The target is the PTS transporter subunit EIIB from Klebsiella pneumoniae.

Target sequence: MNYNEIAEKIIHEVGGAKNIDNVYNCMTRLRFELKNESLANDEKIKSISGVTGIVRQGGAVSINHW

Starting antibody Fv, numbered sequentially along each chain: VH: EVQLVESGGGLVQPGGSLRLSCAASGFTLSSYLMHWVRQAPGKGLEWVASIAAAGGQTYYADSVKGRFTISADTSKNTAYLQMNSLRAEDTAVYYCARLKSSGMFVGNTILAYWGQGTLVTVSS VL: DIQMTQSPSSLSASVGDRVTITCRASQSDYVNLAWYQQKPGKAPKLLIYSDDRLQSGVPSRFSGSRSGTDFTLTISSLQPEDFATYYCQQSHYISAWVTFGQGTKVEIK

A model of the two together, with the target as the first chain:
């Protein structure tokens, strides 16, 4: 598993670095606080290898991974 | 209240060694990336090293690789910087710093909390 | 390896002036930027994170912006307590590189 390649894909599909206010992890989940949540494409994110799910809650986009 | 207190600075001869400590309070060290940043007298800020305290993953600037070792003791809530083979250009105030948010994601460095610094002088 | 160019290296301004400080990164795609204030003998203080977000407790006269690889800190109306050196700092989401700009010393006339 190439973490850099997966990270690049996730950053791209949440709208790029310019769209990120904060990112942190909680257990197996990356939680993104985004400037514009509509730039995150759920179907494209779910198609990334190693992503097991996506949850939108509390003004943040959470991406489950491997 | 989040606090970081550096200690262990002092005068050392070139080629010598020194160990810096960063005692943390008000948060659990194992939940955060911790960083060392230095500032030579009259100069700007330079990142030195980072550690993900829980997993032990470490990162170093090229200028200190092979000479400095960052570590953490989560039972003492303290991070350390072991400095070996010291050179005159290592003379600086050394700060420890913590991220704004918890986590081990190294690509998101927002240094919201800083200690007051400890001075290291490397001189004959 | 990401290069940061901060300008100007120093400036003098009067209370009430609008002050602008710029950092240019060698790339922008996976970079965000923070701004710090440092007064003599003190640790740096975070002002702006994620290009344009104001840190809690920082006066609203401070603002940040991004245009491509150019990042700007603006002080809309300079106050006497704003005498300090300002640093930009990039972080890269893919590599663990952290780079500071060289600093801008702001002197109040």
């Amino acid at each position: 598993m190439n973490y850099n390649e997966i990270a690049e894909k996730i950053i791209h599909e949440v709208g790029g670095a310019k769209n990120i206010d904060n990112v942190y992890n909680c257990m197996t989940r990356l939680r993104f606080e985004l400037k514009n949540e509509s730039l995150a494409n759920d179907e494209k994110i779910k198609s990334i290898s190693g992503v097991t799910g996506i949850v939108r809650q509390g003004g943040a986009v959470s991406i489950n991974h491997w | 209240e989040v606090q970081l207190v550096e200690s262990g600075g002092g005068l050392v001869q070139p080629g010598g060694s020194l160990r810096l400590s960063c005692a943390a309070s008000g948060f659990t060290l194992s939940s955060y990336l911790m960083h060392w940043v230095r500032q030579a007298p009259g100069k700007g800020l330079e990142w030195v090293a980072s550690i993900a305290a829980a997993g032990g993953q470490t990162y170093y600037a090229d200028s200190v690789k092979g000479r400095f070792t960052i570590s953490a003791d989560t039972s003492k809530n303290t991070a350390y910087l072991q400095m070996n083979s010291l050179r005159a250009e290592d003379t600086a105030v050394y700060y420890c710093a913590r991220l704004k948010s918890s986590g081990m994601f190294v690509g998101n460095t927002i240094l919201a909390y800083w200690g007051q610094g400890t001075l290291v002088t490397v001189s004959s | 390896d990401i290069q940061m160019t901060q300008s100007p290296s120093s400036l003098s301004a009067s209370v009430g002036d609008r002050v602008t400080i710029t950092c240019r990164a060698s790339q922008s795609d996976y970079v965000n930027l923070a701004w710090y204030q440092q007064k003599p003998g003190k640790a740096p203080k975070l002002l702006i994170y994620s290009d344009d977000r104001l840190q809690s407790g920082v006066p609203s006269r401070f603002s940040g912006s991004r245009s491509g690889t150019d990042f700007t800190l603006t002080i809309s109306s300079l106050q006497p307590e704003d005498f300090a050196t300002y640093y930009c700092q990039q972080s890269h989401y893919i590599s663990a590189w952290v780079t500071f700009g060289q600093g801008t010393k702001v002197e109040i006339k």

All structures and binding effects described here are computed, not measured.

## Design 1: CDR-H2

Predicted affinity for the target after heavy-chain Ala53Ser is about unchanged. Neither alanine nor serine makes steady contact with the target, so the added hydroxyl has no evident partner there. The starting antibody remains the parent, the best design so far.

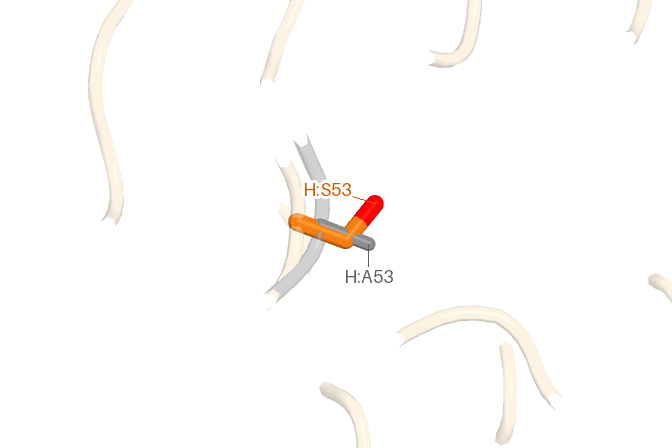
Heavy-chain Ala53Ser, with the old side chain gray and the new orange; target residues, blue elsewhere, are too distant to appear. In every panel, a dashed line is a polar contact in that particular model; the discussion ignores those that don't recur across predictions.

## Design 2: CDR-L1

As for light-chain Asp29Glu, the binder is predicted to bind better. Aspartate only grazes target Ala17. Glutamate packs against and hydrogen-bonds to target His12, while its backbone bonds to that of Ala17. The extra methylene probably supplies the necessary reach. This design becomes the parent.

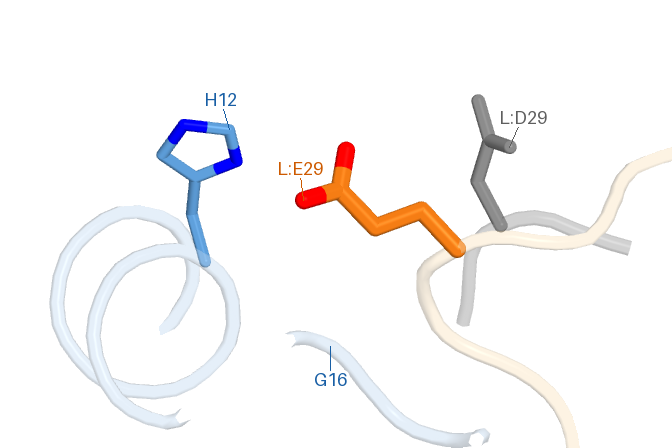
Light-chain Asp29Glu beside target His12 and Gly16.

## Design 3: CDR-H3 and CDR-L1

The binder is modified through heavy-chain Gly103Pro/light-chain Val31Leu, and its predicted affinity falls sharply. The original residues just brush the target, glycine at Tyr24 and Asn25, valine at Ala17. The variant has no reliably modelled binding position. Proline may restrict the loop, or leucine may crowd its surroundings, but the sparse contacts establish neither. The parent stays.

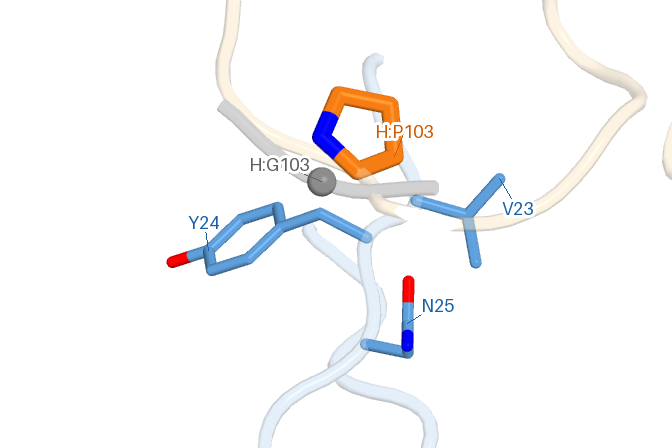
Heavy-chain Gly103Pro on the parent's pose, near target Val23, Tyr24 and Asn25.

## Design 4: CDR-H3 and CDR-L2

If heavy-chain Ser101Ile/light-chain Arg53Ile is engineered into this binder, the target is expected to find it a much looser partner. In the parent, the serine hydrogen-bonds to target Asn22, and the arginine forms a salt bridge with target Asp21. Isoleucine's side chain can do neither, which may explain why no dependable complex emerges. Both substitutions are dropped.

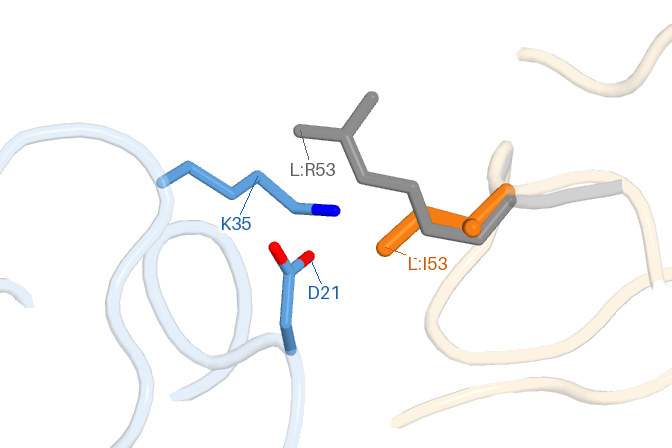
Light-chain Arg53Ile on the parent's pose, near target Asp21 and Lys35.

## Design 5: CDR-H3

Computed affinity after heavy-chain Ser101Leu/Phe105Ile is greatly reduced. Leucine cannot reproduce serine's hydrogen bond to target Asn22, and isoleucine replaces a ring that rests against target Val23 and Leu30. Either loss could matter, but the variant's placement is too uncertain to tell. The parent is kept.

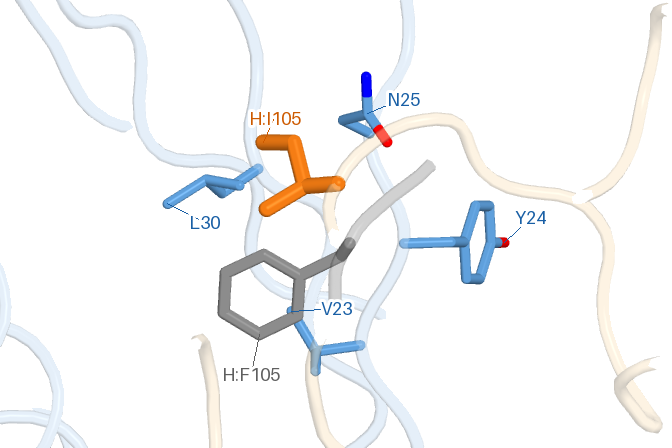
Heavy-chain Phe105Ile on the parent's pose, near target Val23, Tyr24, Asn25 and Leu30.

## Design 6: CDR-L1

With light-chain Asn32Asp, the binder ends up binding far worse in the prediction. Asparagine lightly touches target Ala17 and Ile20, whereas the aspartate variant cannot be placed reliably. Since the two side chains have nearly the same shape, the likely cost is a negative charge beside a nonpolar patch, or the loss of a hydrogen-bond donor. Asparagine stays.

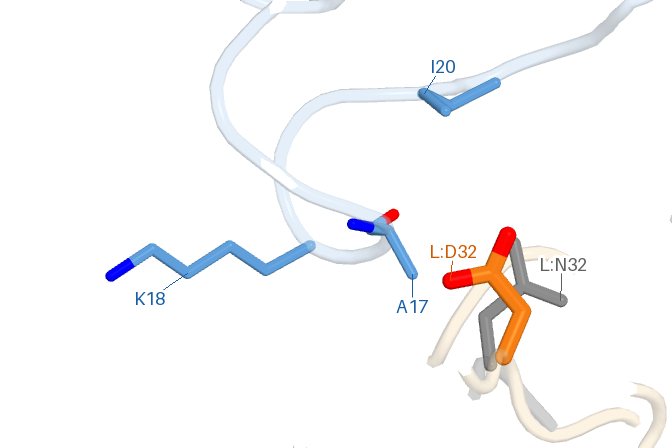
Light-chain Asn32Asp on the parent's pose, near target Ala17, Lys18 and Ile20.

## Design 7: CDR-H3 and CDR-L1

Heavy-chain Ser101Ile/light-chain Ser28Ala modifies the binder, and its modelled affinity falls steeply. The light-chain serine only skims target Ala17, while the heavy-chain serine bonds to target Asn22. The new contacts are unresolved. Another setback with a hydrophobic residue at heavy-chain 101 suggests that this site needs polarity, although none of these designs isolates the change. The parent stands.

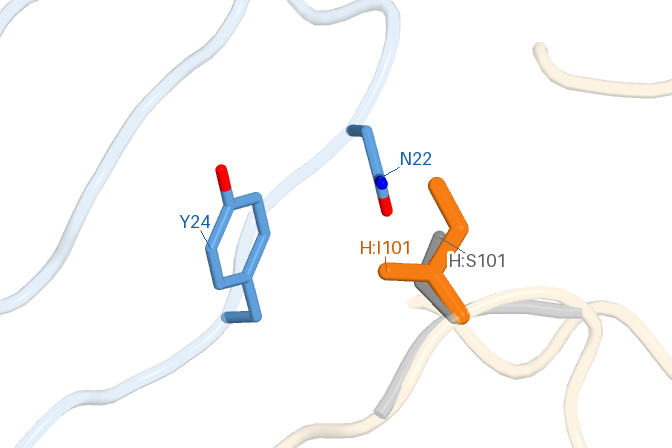
Heavy-chain Ser101Ile on the parent's pose, near target Asn22 and Tyr24.

## Design 8: Framework and CDR-L3

If light-chain Tyr49Phe/Tyr93Ile is built in, the target is predicted to find the binder a similar partner. Either ring at framework position 49 merely grazes target Asp21. Isoleucine keeps tyrosine's packing against target Ile11, Ala17 and Ile20, but loses Val23. Gains nearby may compensate: light-chain Asn32 packs against target Ala17 and bonds to the Ile20 backbone, and light-chain Ile94 reaches target Ile11. Neither substitution is retained.

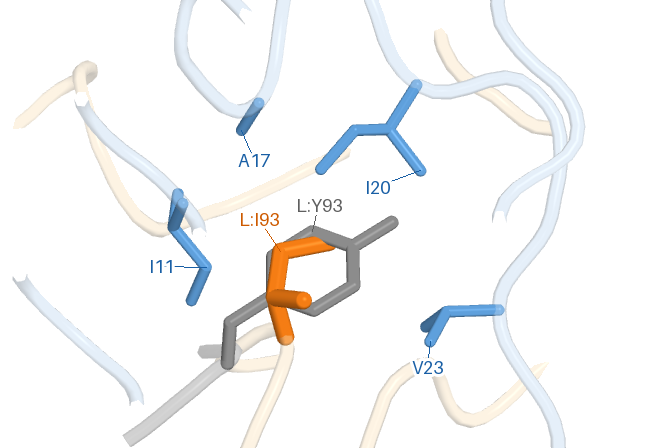
Light-chain Tyr93Ile beside target Ile11, Ala17, Ile20 and Val23.

## Design 9: CDR-H3 and CDR-L3

Predicted affinity after heavy-chain Ser102Leu/light-chain Tyr93Glu is much lower. The serine scarcely meets target Tyr24, but the tyrosine covers target Ile11, Ala17, Ile20 and Val23. No convincing bound arrangement remains. Burying a carboxylate on that hydrophobic patch is probably costly, though leucine may contribute. The parent stays.

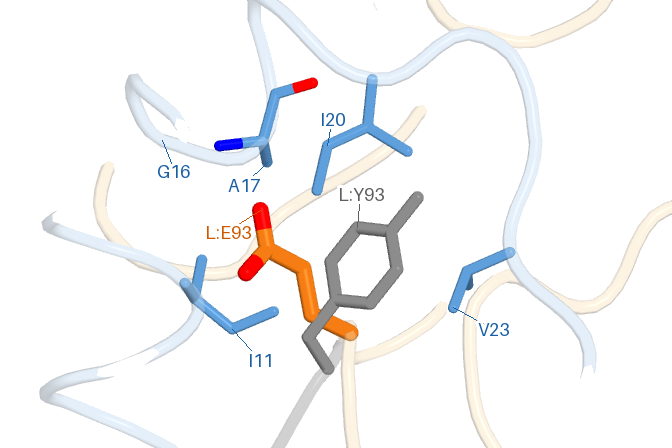
Light-chain Tyr93Glu on the parent's pose, near target Ile11, Ala17, Ile20 and Val23.

## Design 10: CDR-H3

As for heavy-chain Ser101Asn, the binder ends up with better computed binding. Asparagine preserves the hydrogen bond to target Asn22 and adds packing against both Asn22 and Tyr24. Its amide appears to fill more space while keeping the polarity that leucine and isoleucine lack. This design becomes the parent.

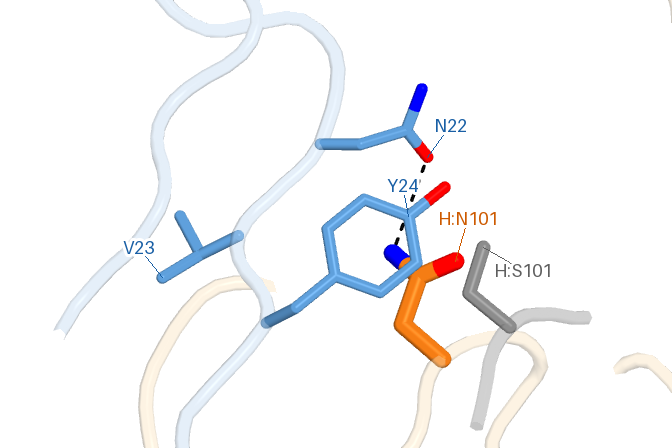
Heavy-chain Ser101Asn beside target Asn22, Val23 and Tyr24.

## Design 11: CDR-H3

The binder is altered through heavy-chain Ser102Gly, and its predicted affinity falls. In the current parent, the serine's backbone hydrogen-bonds to that of target Asn25, whereas glycine only brushes target residues 23 to 25. Heavy-chain Phe105 also loses its backbone bond to Asn25, and light-chain Tyr93 and Ile94 lose packing against target Val23 and Asn4, respectively. Glycine's flexibility may unsettle the loop and its neighbours. Serine is kept.

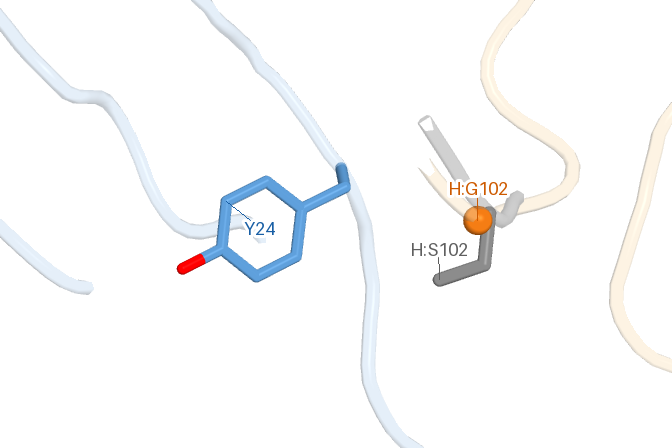
Heavy-chain Ser102Gly beside target Tyr24.

## Design 12: CDR-H3 and CDR-L1

If heavy-chain Gly103Ser/light-chain Ser28Leu is introduced, the target is expected to find a far looser partner. The glycine makes marginal contact with target Asn25, and light-chain Ser28 now has no steady target contact. The variant lacks a trustworthy bound structure, and these contacts do not explain why. The parent remains.

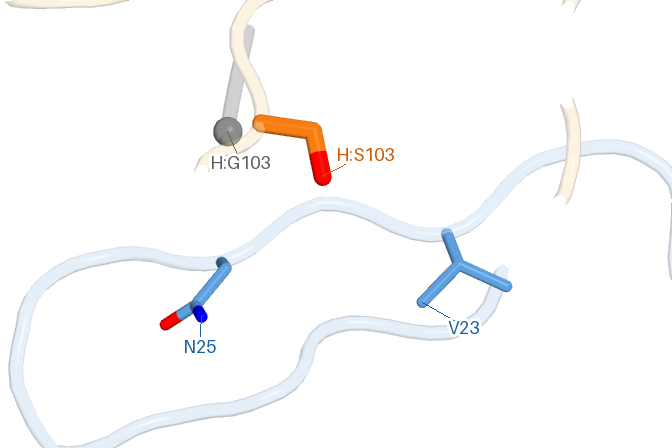
Heavy-chain Gly103Ser beside target Val23 and Asn25.

## Design 13: CDR-H3 and CDR-L2

Modelled affinity after heavy-chain Phe105Gly/light-chain Arg53Lys is sharply reduced. The parent's phenylalanine lies against target Ala7, Ile11 and Leu30, and its arginine pairs with target Asp21. The variant's contacts cannot be assigned. Lysine keeps the charge while glycine removes the whole ring, so lost packing is the likelier, though unproven, cause. Neither substitution is kept.

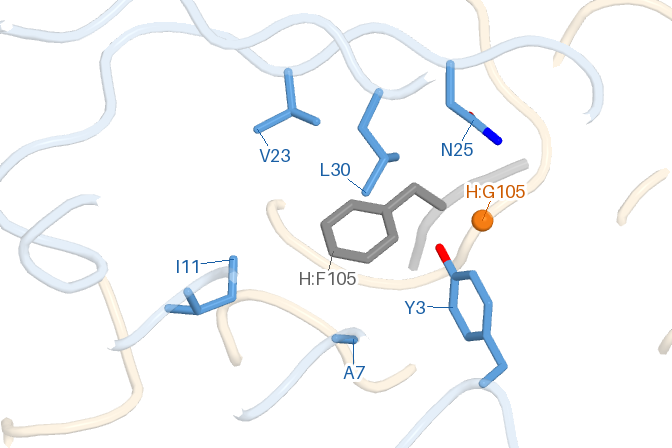
Heavy-chain Phe105Gly on the parent's pose, near target residues including Ala7, Ile11, Asn25 and Leu30.

## Design 14: CDR-L1 and CDR-L3

With light-chain Ser28Thr/Tyr93Phe, the binder is predicted to bind better. Position 28 has no steady target contact before or after. Phenylalanine retains tyrosine's packing against target Ile11, Ala17, Ile20 and Val23, a nonpolar patch that may prefer a ring without a hydroxyl.

New hydrogen bonds join heavy-chain Lys100 to target Asn22, and light-chain Asn32 and Ser50 to the target backbone at Ala17 and Ile20, respectively. Heavy-chain Phe105, however, loses its packing against target Ala7 and Ile11. Neither substitution can be credited alone, and both enter the parent.

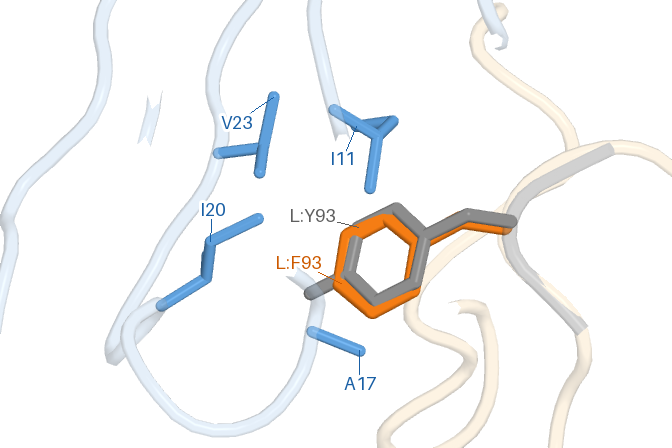
Light-chain Tyr93Phe beside target Ile11, Ala17, Ile20 and Val23.

## Design 15: CDR-L1

Light-chain Tyr30Asn/Asn32Phe modifies the binder, and its computed affinity drops steeply. The pair removes a ring lying against target Glu8 and Ile11, and puts a bulky one where asparagine bonds to the target's Ala17 backbone. Lost packing and crowding are both plausible, but no reliable complex distinguishes them. The parent stands.

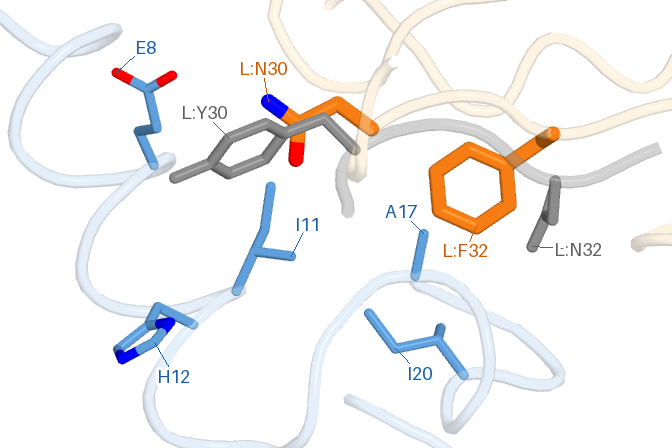
Light-chain Tyr30Asn/Asn32Phe beside target Glu8, Ile11, His12, Ala17 and Ile20.

## Design 16: CDR-L1 and CDR-L3

If light-chain Tyr30Ile/Phe93Leu is engineered in, the target is predicted to find the binder a much weaker partner. Both original rings meet target Ile11, and without them the binding position becomes uncertain. Smaller aliphatic groups may cover this surface poorly. Design 8 tolerates isoleucine at light-chain 93, which tentatively points to position 30 or the combined loss. Both rings stay.

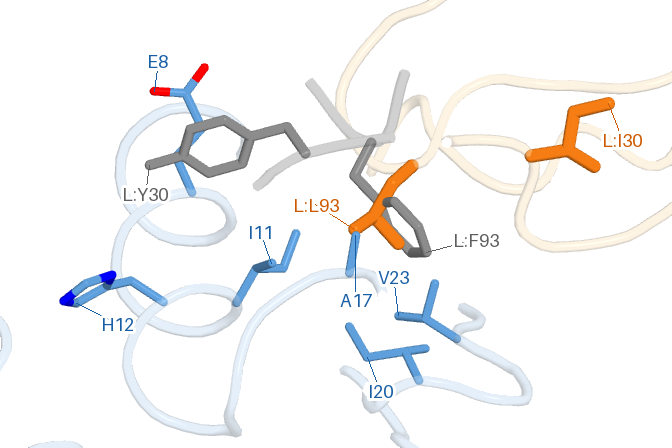
Light-chain Tyr30Ile/Phe93Leu beside target Glu8, Ile11, His12, Ala17, Ile20 and Val23.

## Design 17: CDR-H3

Predicted affinity after heavy-chain Gly103Glu/Met104Gly is improved. Both new residues only graze target Asn25, so the backbone bond that methionine makes to it is lost. Heavy-chain Phe105 also loses its bond to Asn25, but gains packing against target Ala7, His65 and Trp66. Target Asn22 loses its bond to heavy-chain Lys100 and its packing with heavy-chain Asn101. Moving the glycine along by one position may let the loop seat its phenylalanine better, outweighing these losses. Both substitutions are carried forward.

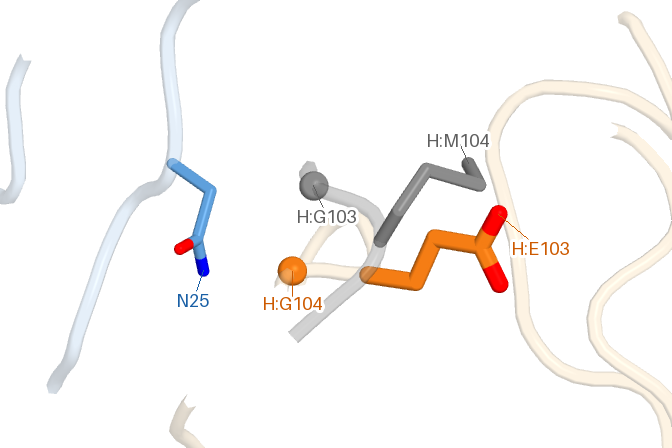
Heavy-chain Gly103Glu/Met104Gly beside target Asn25.

## What the target wants

Design 17 is the best overall and is predicted to bind far better than the starting antibody. It carries heavy-chain Ser101Asn/Gly103Glu/Met104Gly and light-chain Ser28Thr/Asp29Glu/Tyr93Phe.

Final sequence: VH: EVQLVESGGGLVQPGGSLRLSCAASGFTLSSYLMHWVRQAPGKGLEWVASIAAAGGQTYYADSVKGRFTISADTSKNTAYLQMNSLRAEDTAVYYCARLKNSEGFVGNTILAYWGQGTLVTVSS VL: DIQMTQSPSSLSASVGDRVTITCRASQTEYVNLAWYQQKPGKAPKLLIYSDDRLQSGVPSRFSGSRSGTDFTLTISSLQPEDFATYYCQQSHFISAWVTFGQGTKVEIK

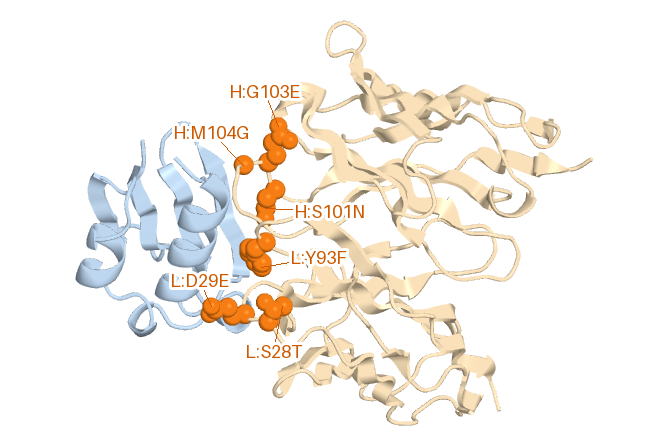
The final complex, with the target pale blue, the binder pale orange and side chains that differ from the start as orange spheres.

The predictions favor aromatic and aliphatic cover for the target's nonpolar surface. Light-chain Phe93 lies on target Ile11, Ala17, Ile20 and Val23, while light-chain Tyr30 and Ile94 cover the helix around target Glu8. Heavy-chain Phe105 and Val106 share target Ala7 and Leu30, and the valine's backbone bonds to target Asn25.

Around this core, they favor polar groups with suitable reach: heavy-chain Asn101 for target Asn22, light-chain Glu29 for target His12, and neutral light-chain Asn32 for the target's Ala17 backbone. Light-chain Asp52 and Arg53 supply salt bridges to target Lys35 and Asp21, respectively, supported by hydrogen bonds from light-chain Ser50.

Single substitutions argue against aspartate at light-chain 32 and glycine at heavy-chain 102. With less certainty, paired substitutions argue against aliphatic residues at heavy-chain 101, a negative charge at light-chain 93, and removing the rings at heavy-chain 105 or light-chain 30.